Designing a nanobody against a winged helix-turn-helix domain

The site on this winged helix-turn-helix domain-containing protein from Enterobacteriaceae posed a mixed chemical problem. An acidic and a basic side chain lay on one helix, near small nonpolar residues, a tyrosine and exposed backbone, so a binder had to accommodate charge, greasy surface and hydrogen bonding together. All structures and changes in binding described here were computed, not measured.

Target sequence: MSTISTDLIARIYAASELPLSNDELYREVQRETGMSDAELHELKEFGSDKTRTSGVKHKVRWFQHTLRQAGVIERVPEKRGVWRYS

Starting nanobody: QVQLVESGGGLVQAGGSLRLACIASGRTSHIATVAWFRQAPGKEREFVAAIKWIEGSTYYGESVKGRFTISRDNAKNTVYLQMNRLKPEDTAVYFCAAETGWTDISTSPESYSFWGQGTQVTVSS

The predicted pose of the binder on its target:
């Protein structure tokens, strides 16, 4: 059972033949970690205003942002929320 | 794909210091790990140190821990190996290596797909 990490997210994109939407990415993370639907959607508070969102999805988006900033993944032109391995 | 070039080798007295650089070019966005290995005459390549390109976590071989520091400057596509308190036993050709698999740091040369040409470090007594 894999943990969520920068490496896991990069590995998912590197193995994908097609660009992935954020939802597709979350499902690949679920598949790789073996987490349940309940775990994937469990809400947690974030930020100083205590915004409630999925803790797993929030963590995944943080690693995604890191990879984007480093040039590991790139946005697919004119497709919101869709990324591919650079 | 990925090309690696080492620099900074040379002759130094025991107790001295050297800084090696490994400059990466090509498809550097796919580099997951950069490592230094060394090979003394008649010996197998020995793991020295490694760093994860993005997150910056490091791992050191026992013989160099506390004396050597690996670091990176991703804007310059460069990894450095600062070698302090050098001993004659550190004499070797030092190789920079890179791996594009997003996995845990490996100390085995077989795990690294891209290699530099090597730079000689000689530590005199």
């Amino acid at each position: 059972m894999s943990t969520i990490s920068t490496d896991l997210i990069a590995r998912i994109y590197a193995a994908s033949e097609l660009p992935l939407s954020n939802d597709e990415l979350y499902r690949e993370v679920q598949r790789e970690t073996g987490m349940s639907d309940a775990e994937l959607h469990e809400l947690k508070e974030f930020g100083s205003d205590k915004t409630r969102t999925s803790g797993v999805k929030h963590k995944v988006r943080w690693f995604q942002h890191t990879l984007r900033q480093a040039g590991v993944i790139e946005r697919v032109p004119e497709k919101r929320g869709v990324w591919r391995y650079s | 794909q990925v090309q690696l070039v080492e620099s900074g080798g040379g002759l130094v007295q025991a107790g001295g210091s050297l800084r090696l650089a490994c400059i990466a070019s090509g498809r550097t966005s796919h580099i997951a790990t950069v490592a230094w290995f060394r090979q003394a005459p008649g010996k197998e390549r020995e793991f020295v140190a490694a760093i994860k390109w993005i997150e910056g976590s490091t791992y050191y071989g026992e013989s160099v821990k506390g004396r050597f520091t690996i670091s990176r400057d991703n804007a310059k596509n460069t990894v450095y190996l600062q070698m302090n308190r050098l001993k004659p036993e550190d004499t070797a050709v030092y190789f920079c290596a890179a791996e594009t698999g997003w996995t845990d740091i490996s100390t085995s040369p077989e795990s690294y797909s891209f290699w530099g040409q090597g730079t000689q470090v000689t530590v005199s007594s």

Numbering runs sequentially along each chain, with no antibody scheme. The target offered T6, D7, A10, R11, T66 and A70 in helices, Y85 in a strand, and G71, V72 and S86 in loops. Each mutant was compared with the baseline, the best design up to that point, and all mutations were in the binder.

The first mutant changed W to F at position 102 in CDR3. The tryptophan lay against the target's D7, A10, R11 and V72, and hydrogen-bonded to Y85 and, through its own backbone, to R11. The mutant was predicted to engage the target far less strongly than the baseline. No reliable pose emerged. Phenylalanine is smaller and lacks the indole NH, and either loss could have mattered.

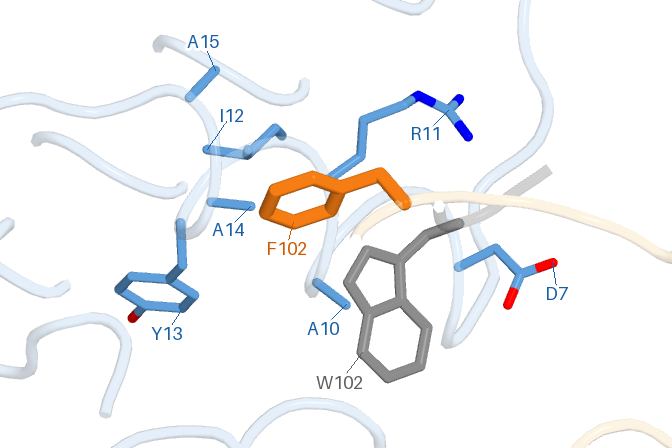
W to F at position 102, overlaid on the baseline pose, with the old side chain gray, the new one orange and target residues, including D7, A10 and R11, blue. Here and below, any dashes link polar atoms that lie close in one sampled model; the description keeps to bonds found in a majority of the models.

Next came H to L at position 30, I to N at position 54 and T to K at position 103. In CDR1, H30 rested on the target's Y85 and hydrogen-bonded to the S86 backbone; in CDR2, I54 leaned on T6; and T103 grazed D7 and R11. This was a far worse predicted binder, with no dependable placement. Leucine cannot make histidine's hydrogen bond and asparagine gives up nonpolar surface, but the effects were inseparable.

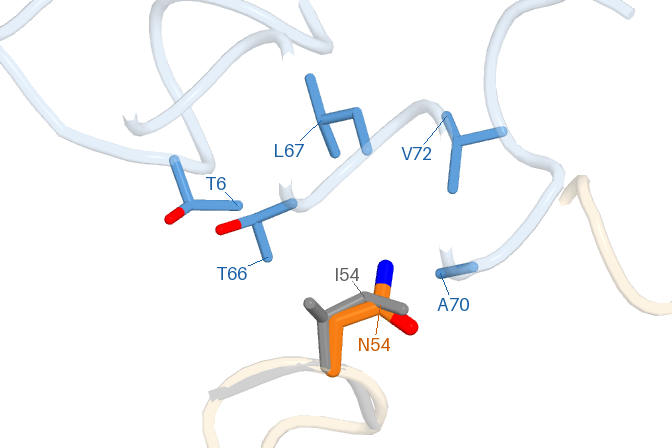
I to N at position 54, overlaid near target T6, A70 and V72.

Another mutant put W to Y at position 102, replacing the ring that spanned the target's D7, A10, R11 and V72. It was expected to bind far less tightly, and its pose was uncertain. An aromatic ring with a hydrogen-bond donor was apparently insufficient, suggesting that the indole's size and geometry mattered.

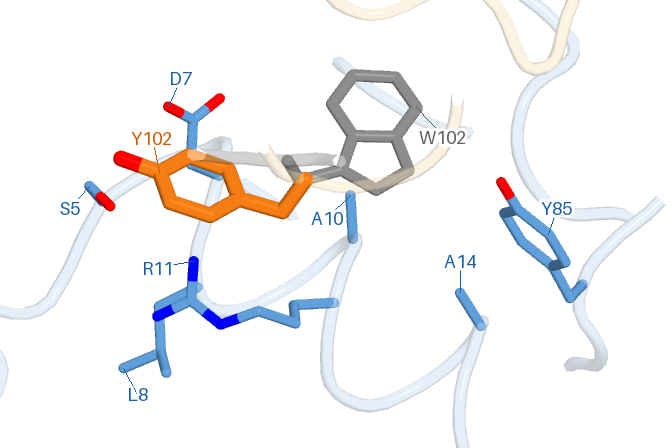
W to Y at position 102, overlaid near target D7, A10, R11 and Y85.

R to A at position 27, S to Y at position 29 and T to G at position 103 came together. All replaced light contacts with the target: R27 with S86, S29 with G71, V72 and S86, and T103 with D7 and R11. Modelled engagement was far weaker, without a trustworthy pose. Such faint contacts did not explain so large a loss.

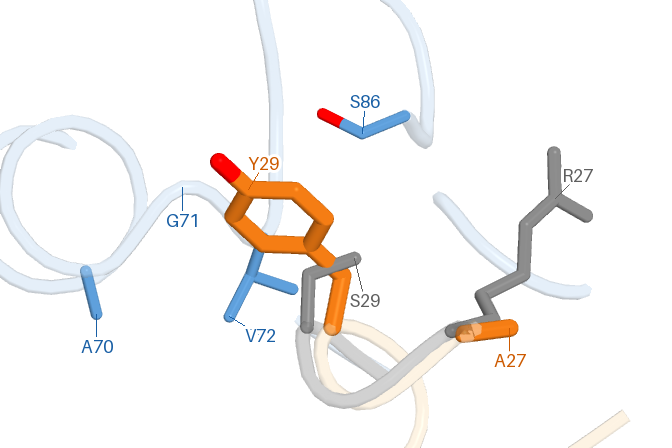
S to Y at position 29 and R to A at position 27, overlaid near target G71, V72 and S86.

The following mutant combined I to V at position 54, T to N at position 100 and P to A at position 109. I54 lay on the target's T6, T100 brushed Y85, and P109 had no persistent contact. It was a better predicted binder and became the baseline. V54 now touched both T6 and A70, while N100 and A109 made no steady contact. The binder's D104 also came near the like-charged target D7. Valine may have fitted the nonpolar patch better, though no mutation could be credited individually.

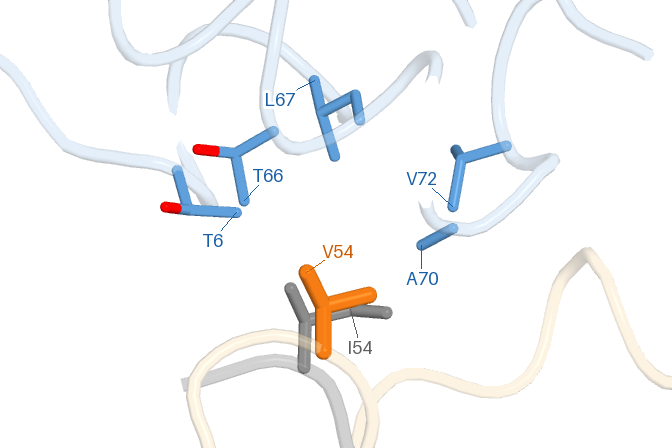
I to V at position 54, with target T6, A70 and V72.

T to V at position 103 altered a residue that skimmed the target's D7 and R11. The mutant was expected to bind about as well as the baseline and was not kept. Valine, similar in shape, made the same light contacts, suggesting that the hydroxyl contributed little.

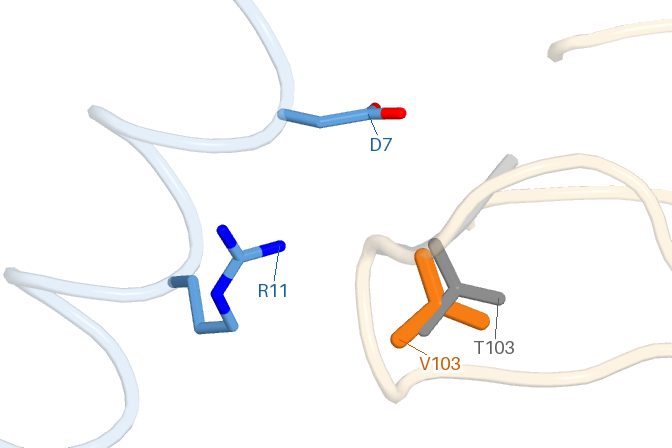
T to V at position 103, with target D7 and R11.

R to K at position 27 replaced an arginine that, in this baseline, hydrogen-bonded to the target's S86 backbone. Computed engagement fell sharply, and no convincing pose remained. Lysine kept the charge, so arginine's reach or its flat, hydrogen-bonding guanidinium group probably mattered.

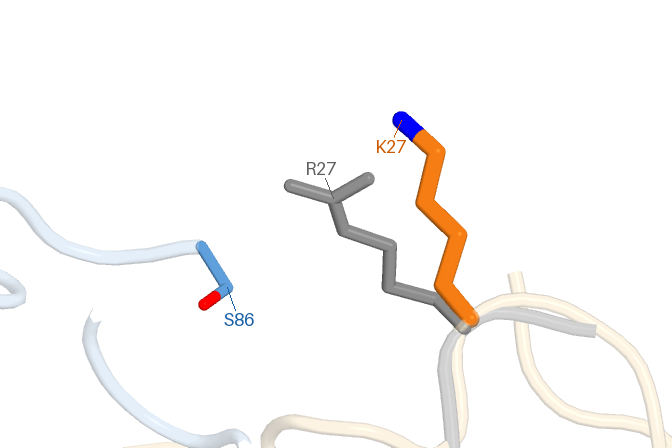
R to K at position 27, overlaid near target S86.

T to Y at position 103 returned to the light contact with target D7 and R11. This was a worse predicted binder than the baseline. The tyrosine settled against R11, but the binder's V54 lost its packing on T6. The larger ring may have shifted the nanobody, buying one contact at the expense of another.

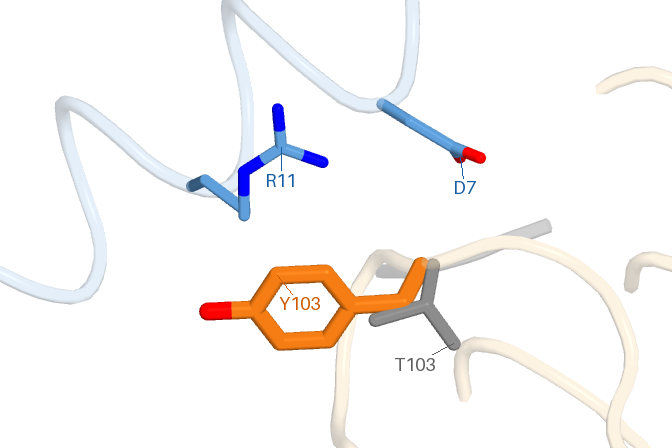
T to Y at position 103, with target D7 and R11.

W to V at position 102 exchanged the side chain that covered the target's A10 and V72 and bonded to Y85. The mutant was expected to bind far less tightly, and could not be placed reliably. Valine is nonpolar but probably too short to cover that surface, and its side chain cannot hydrogen-bond.

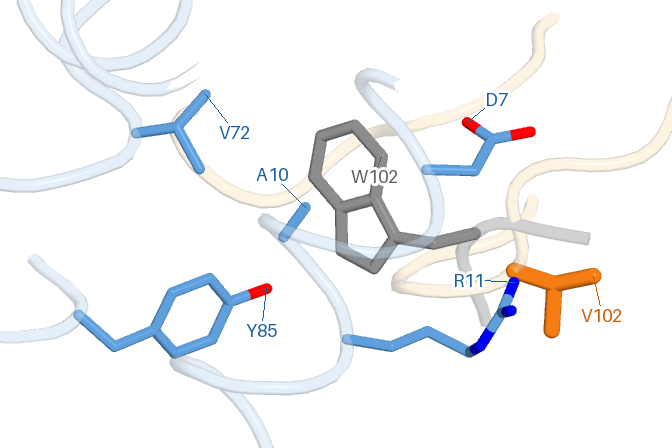
W to V at position 102, overlaid near target D7, A10, R11, V72 and Y85.

W to N at position 102 put an amide in place of those same tryptophan contacts. Predicted engagement was far weaker than the baseline's, with the pose unresolved. A hydrogen-bond donor without the broad ring apparently could not substitute.

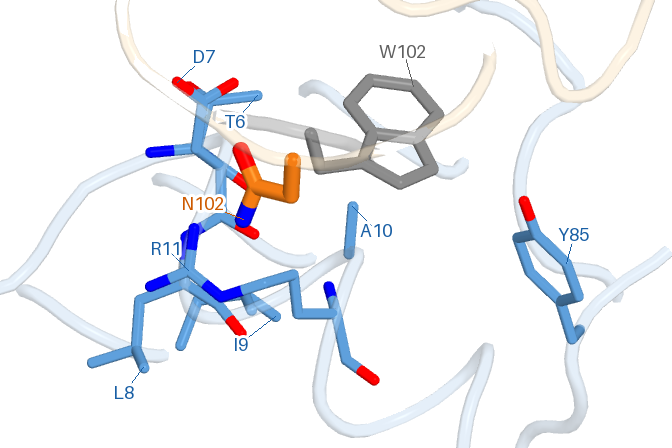
W to N at position 102, overlaid near target D7, A10, R11 and Y85.

K to S at position 52, V to I at position 54 and G to E at position 101 were then combined. K52 formed a salt bridge with the target's D7, V54 rested on T6 and A70, and G101 grazed R11. The result was a far worse predicted binder with no settled pose. Losing the salt bridge was a plausible cause, although the other mutations could have contributed.

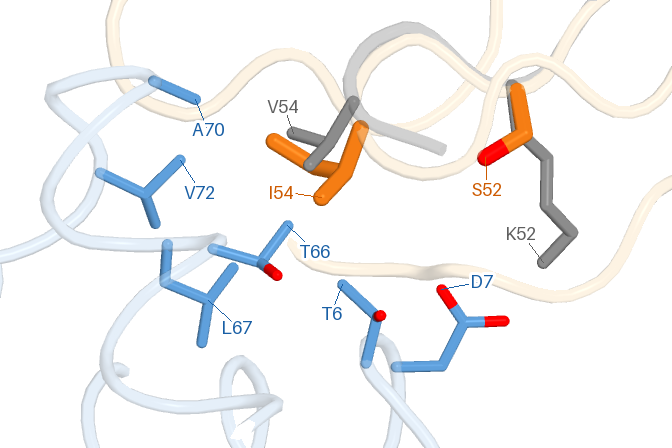
V to I at position 54 and K to S at position 52, overlaid near target T6, D7 and A70.

D to P at position 104 changed the CDR3 aspartate lying near the target's D7. The mutant was expected to bind more tightly and became the baseline, retaining V54, N100 and A109. Proline touched D7 only lightly, so the gain probably came from relieving charge repulsion, perhaps helped by a stiffer loop.

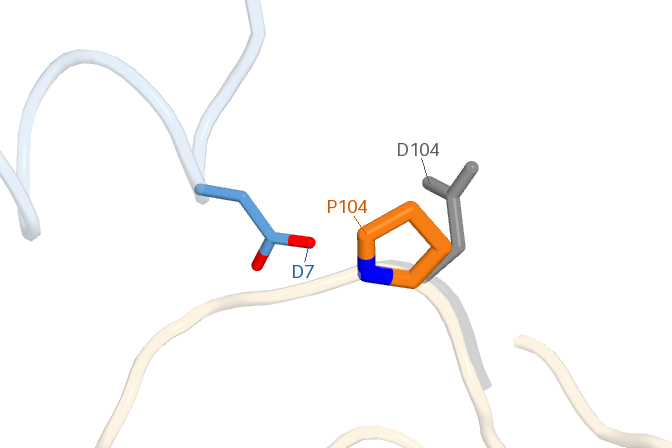
D to P at position 104, with target D7.

K to G at position 52 changed the lysine paired with target D7. Modelled engagement was far weaker, and no credible pose was found. This lone mutation supported a role for the salt bridge, though glycine might also have loosened CDR2.

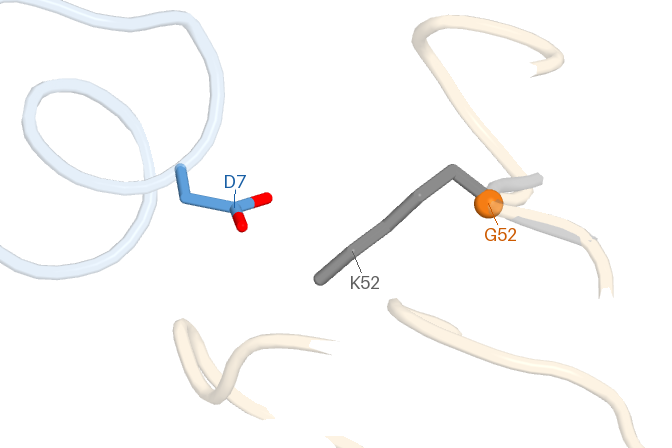
K to G at position 52, overlaid near target D7.

S to N at position 29, E to L at position 55 and N to Q at position 100 followed. S29 skimmed the target's G71, V72 and S86, E55 brushed T6, and N100 now just reached Y85. This was a far worse predicted binder, lacking a reliable pose. These marginal contacts offered no clear explanation.

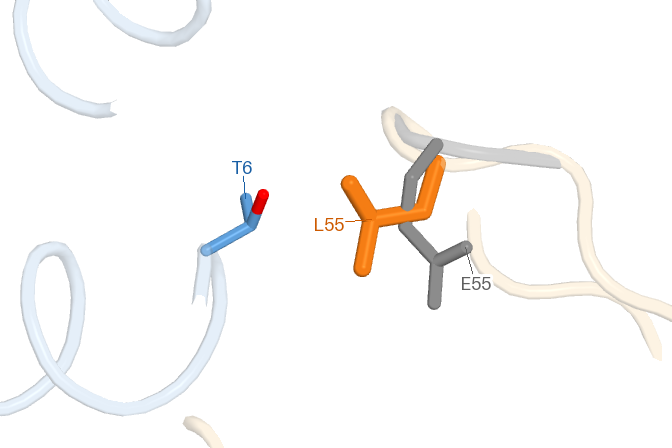
E to L at position 55, overlaid near target T6.

Another combination was S to P at position 29, K to R at position 52 and E to K at position 55. It altered the salt bridge to target D7 and the light contacts with T6, G71, V72 and S86. It was expected to bind far less tightly, and its placement was uncertain. Extra positive charge near D7 did not ensure success, but proline could also have distorted CDR1.

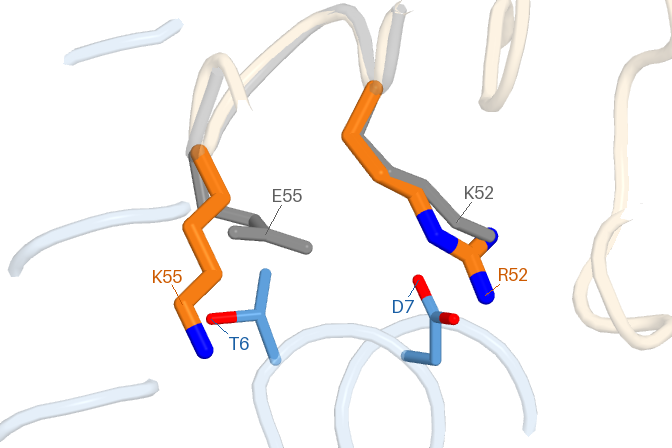
E to K at position 55 and K to R at position 52, overlaid near target T6 and D7.

S to R at position 29 lengthened the residue grazing the target's G71, V72 and S86. Predicted engagement was weaker than the baseline's. Arginine lay against S86, and the binder's H30 gained packing on V72 and S86 and a hydrogen bond to the V72 backbone, yet V54 lost its packing on T6. As with tyrosine at position 103, added bulk may have tilted the binder.

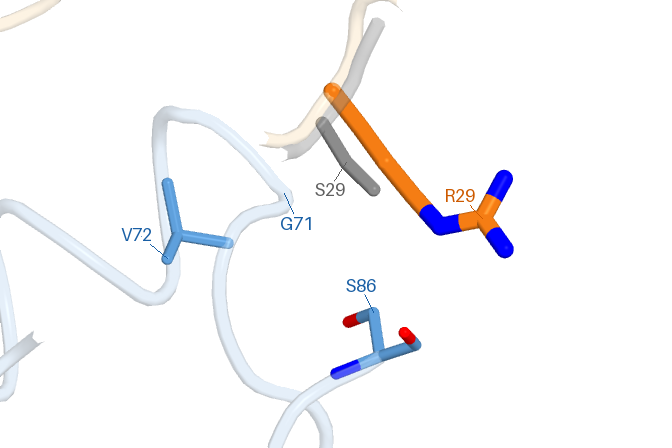
S to R at position 29, with target G71, V72 and S86.

S to N at position 29 was also tried alone, against those same loop residues. It was predicted to be about as good a binder as the baseline and was not adopted. Asparagine hydrogen-bonded to the target's G71 backbone without evident benefit, perhaps because the bond merely replaced one to water. The earlier loss with this mutation therefore probably involved position 55 or 100.

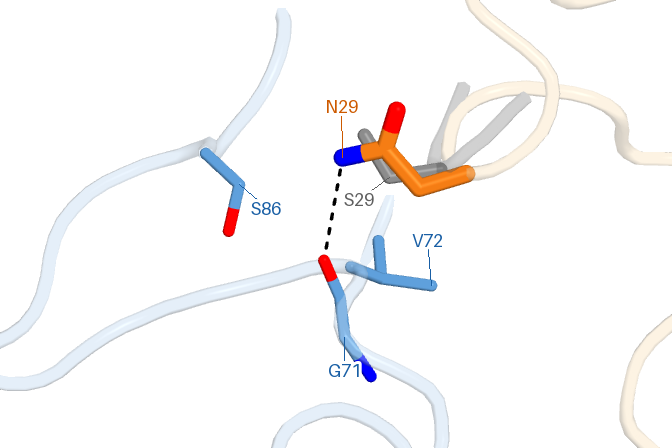
S to N at position 29, with target G71, V72 and S86.

R to Y at position 27, W to L at position 102 and T to M at position 103 were made together. R27 bonded to the target's S86 backbone, W102 spanned D7, A10, R11 and V72, and T103 brushed D7 and R11. The mutant was expected to bind far less tightly and had no dependable pose. That agreed with the single mutations at positions 27 and 102, without apportioning the loss.

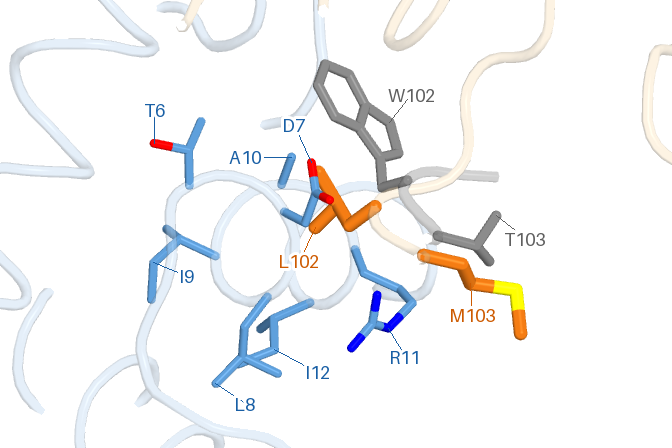
W to L at position 102 and T to M at position 103, overlaid near target D7, A10 and R11.

The best design overall carried I to V at position 54, T to N at position 100, D to P at position 104 and P to A at position 109. Its predicted binding was far better than the starting nanobody's, although the modelled interface was only moderately certain.

Final nanobody: QVQLVESGGGLVQAGGSLRLACIASGRTSHIATVAWFRQAPGKEREFVAAIKWVEGSTYYGESVKGRFTISRDNAKNTVYLQMNRLKPEDTAVYFCAAENGWTPISTSAESYSFWGQGTQVTVSS

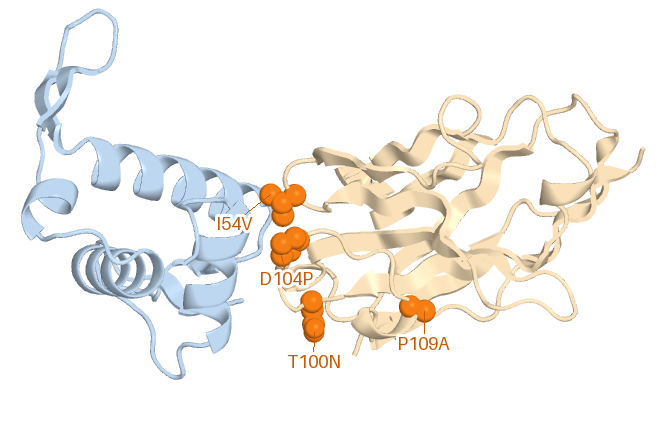
The final complex, with the target pale blue, the binder pale orange and side chains that differ from the start as orange spheres.

For this target, the predictions favored tryptophan at binder position 102, covering target D7, A10, R11 and V72 and bonding to R11 and Y85; no tested replacement sufficed. They favored lysine at position 52 to pair with D7, and arginine at position 27 to reach the S86 backbone. Histidine at position 30, on Y85 and S86, and valine at position 54, on T6 and A70, completed the interface, although neither was tested alone. Near target D7, neutral proline was preferred to aspartate at binder position 104. Positions 29 and 103 tolerated modest side chains, and the predictions argued against bulky ones there, whose new contacts came with the loss of packing on the target's T6.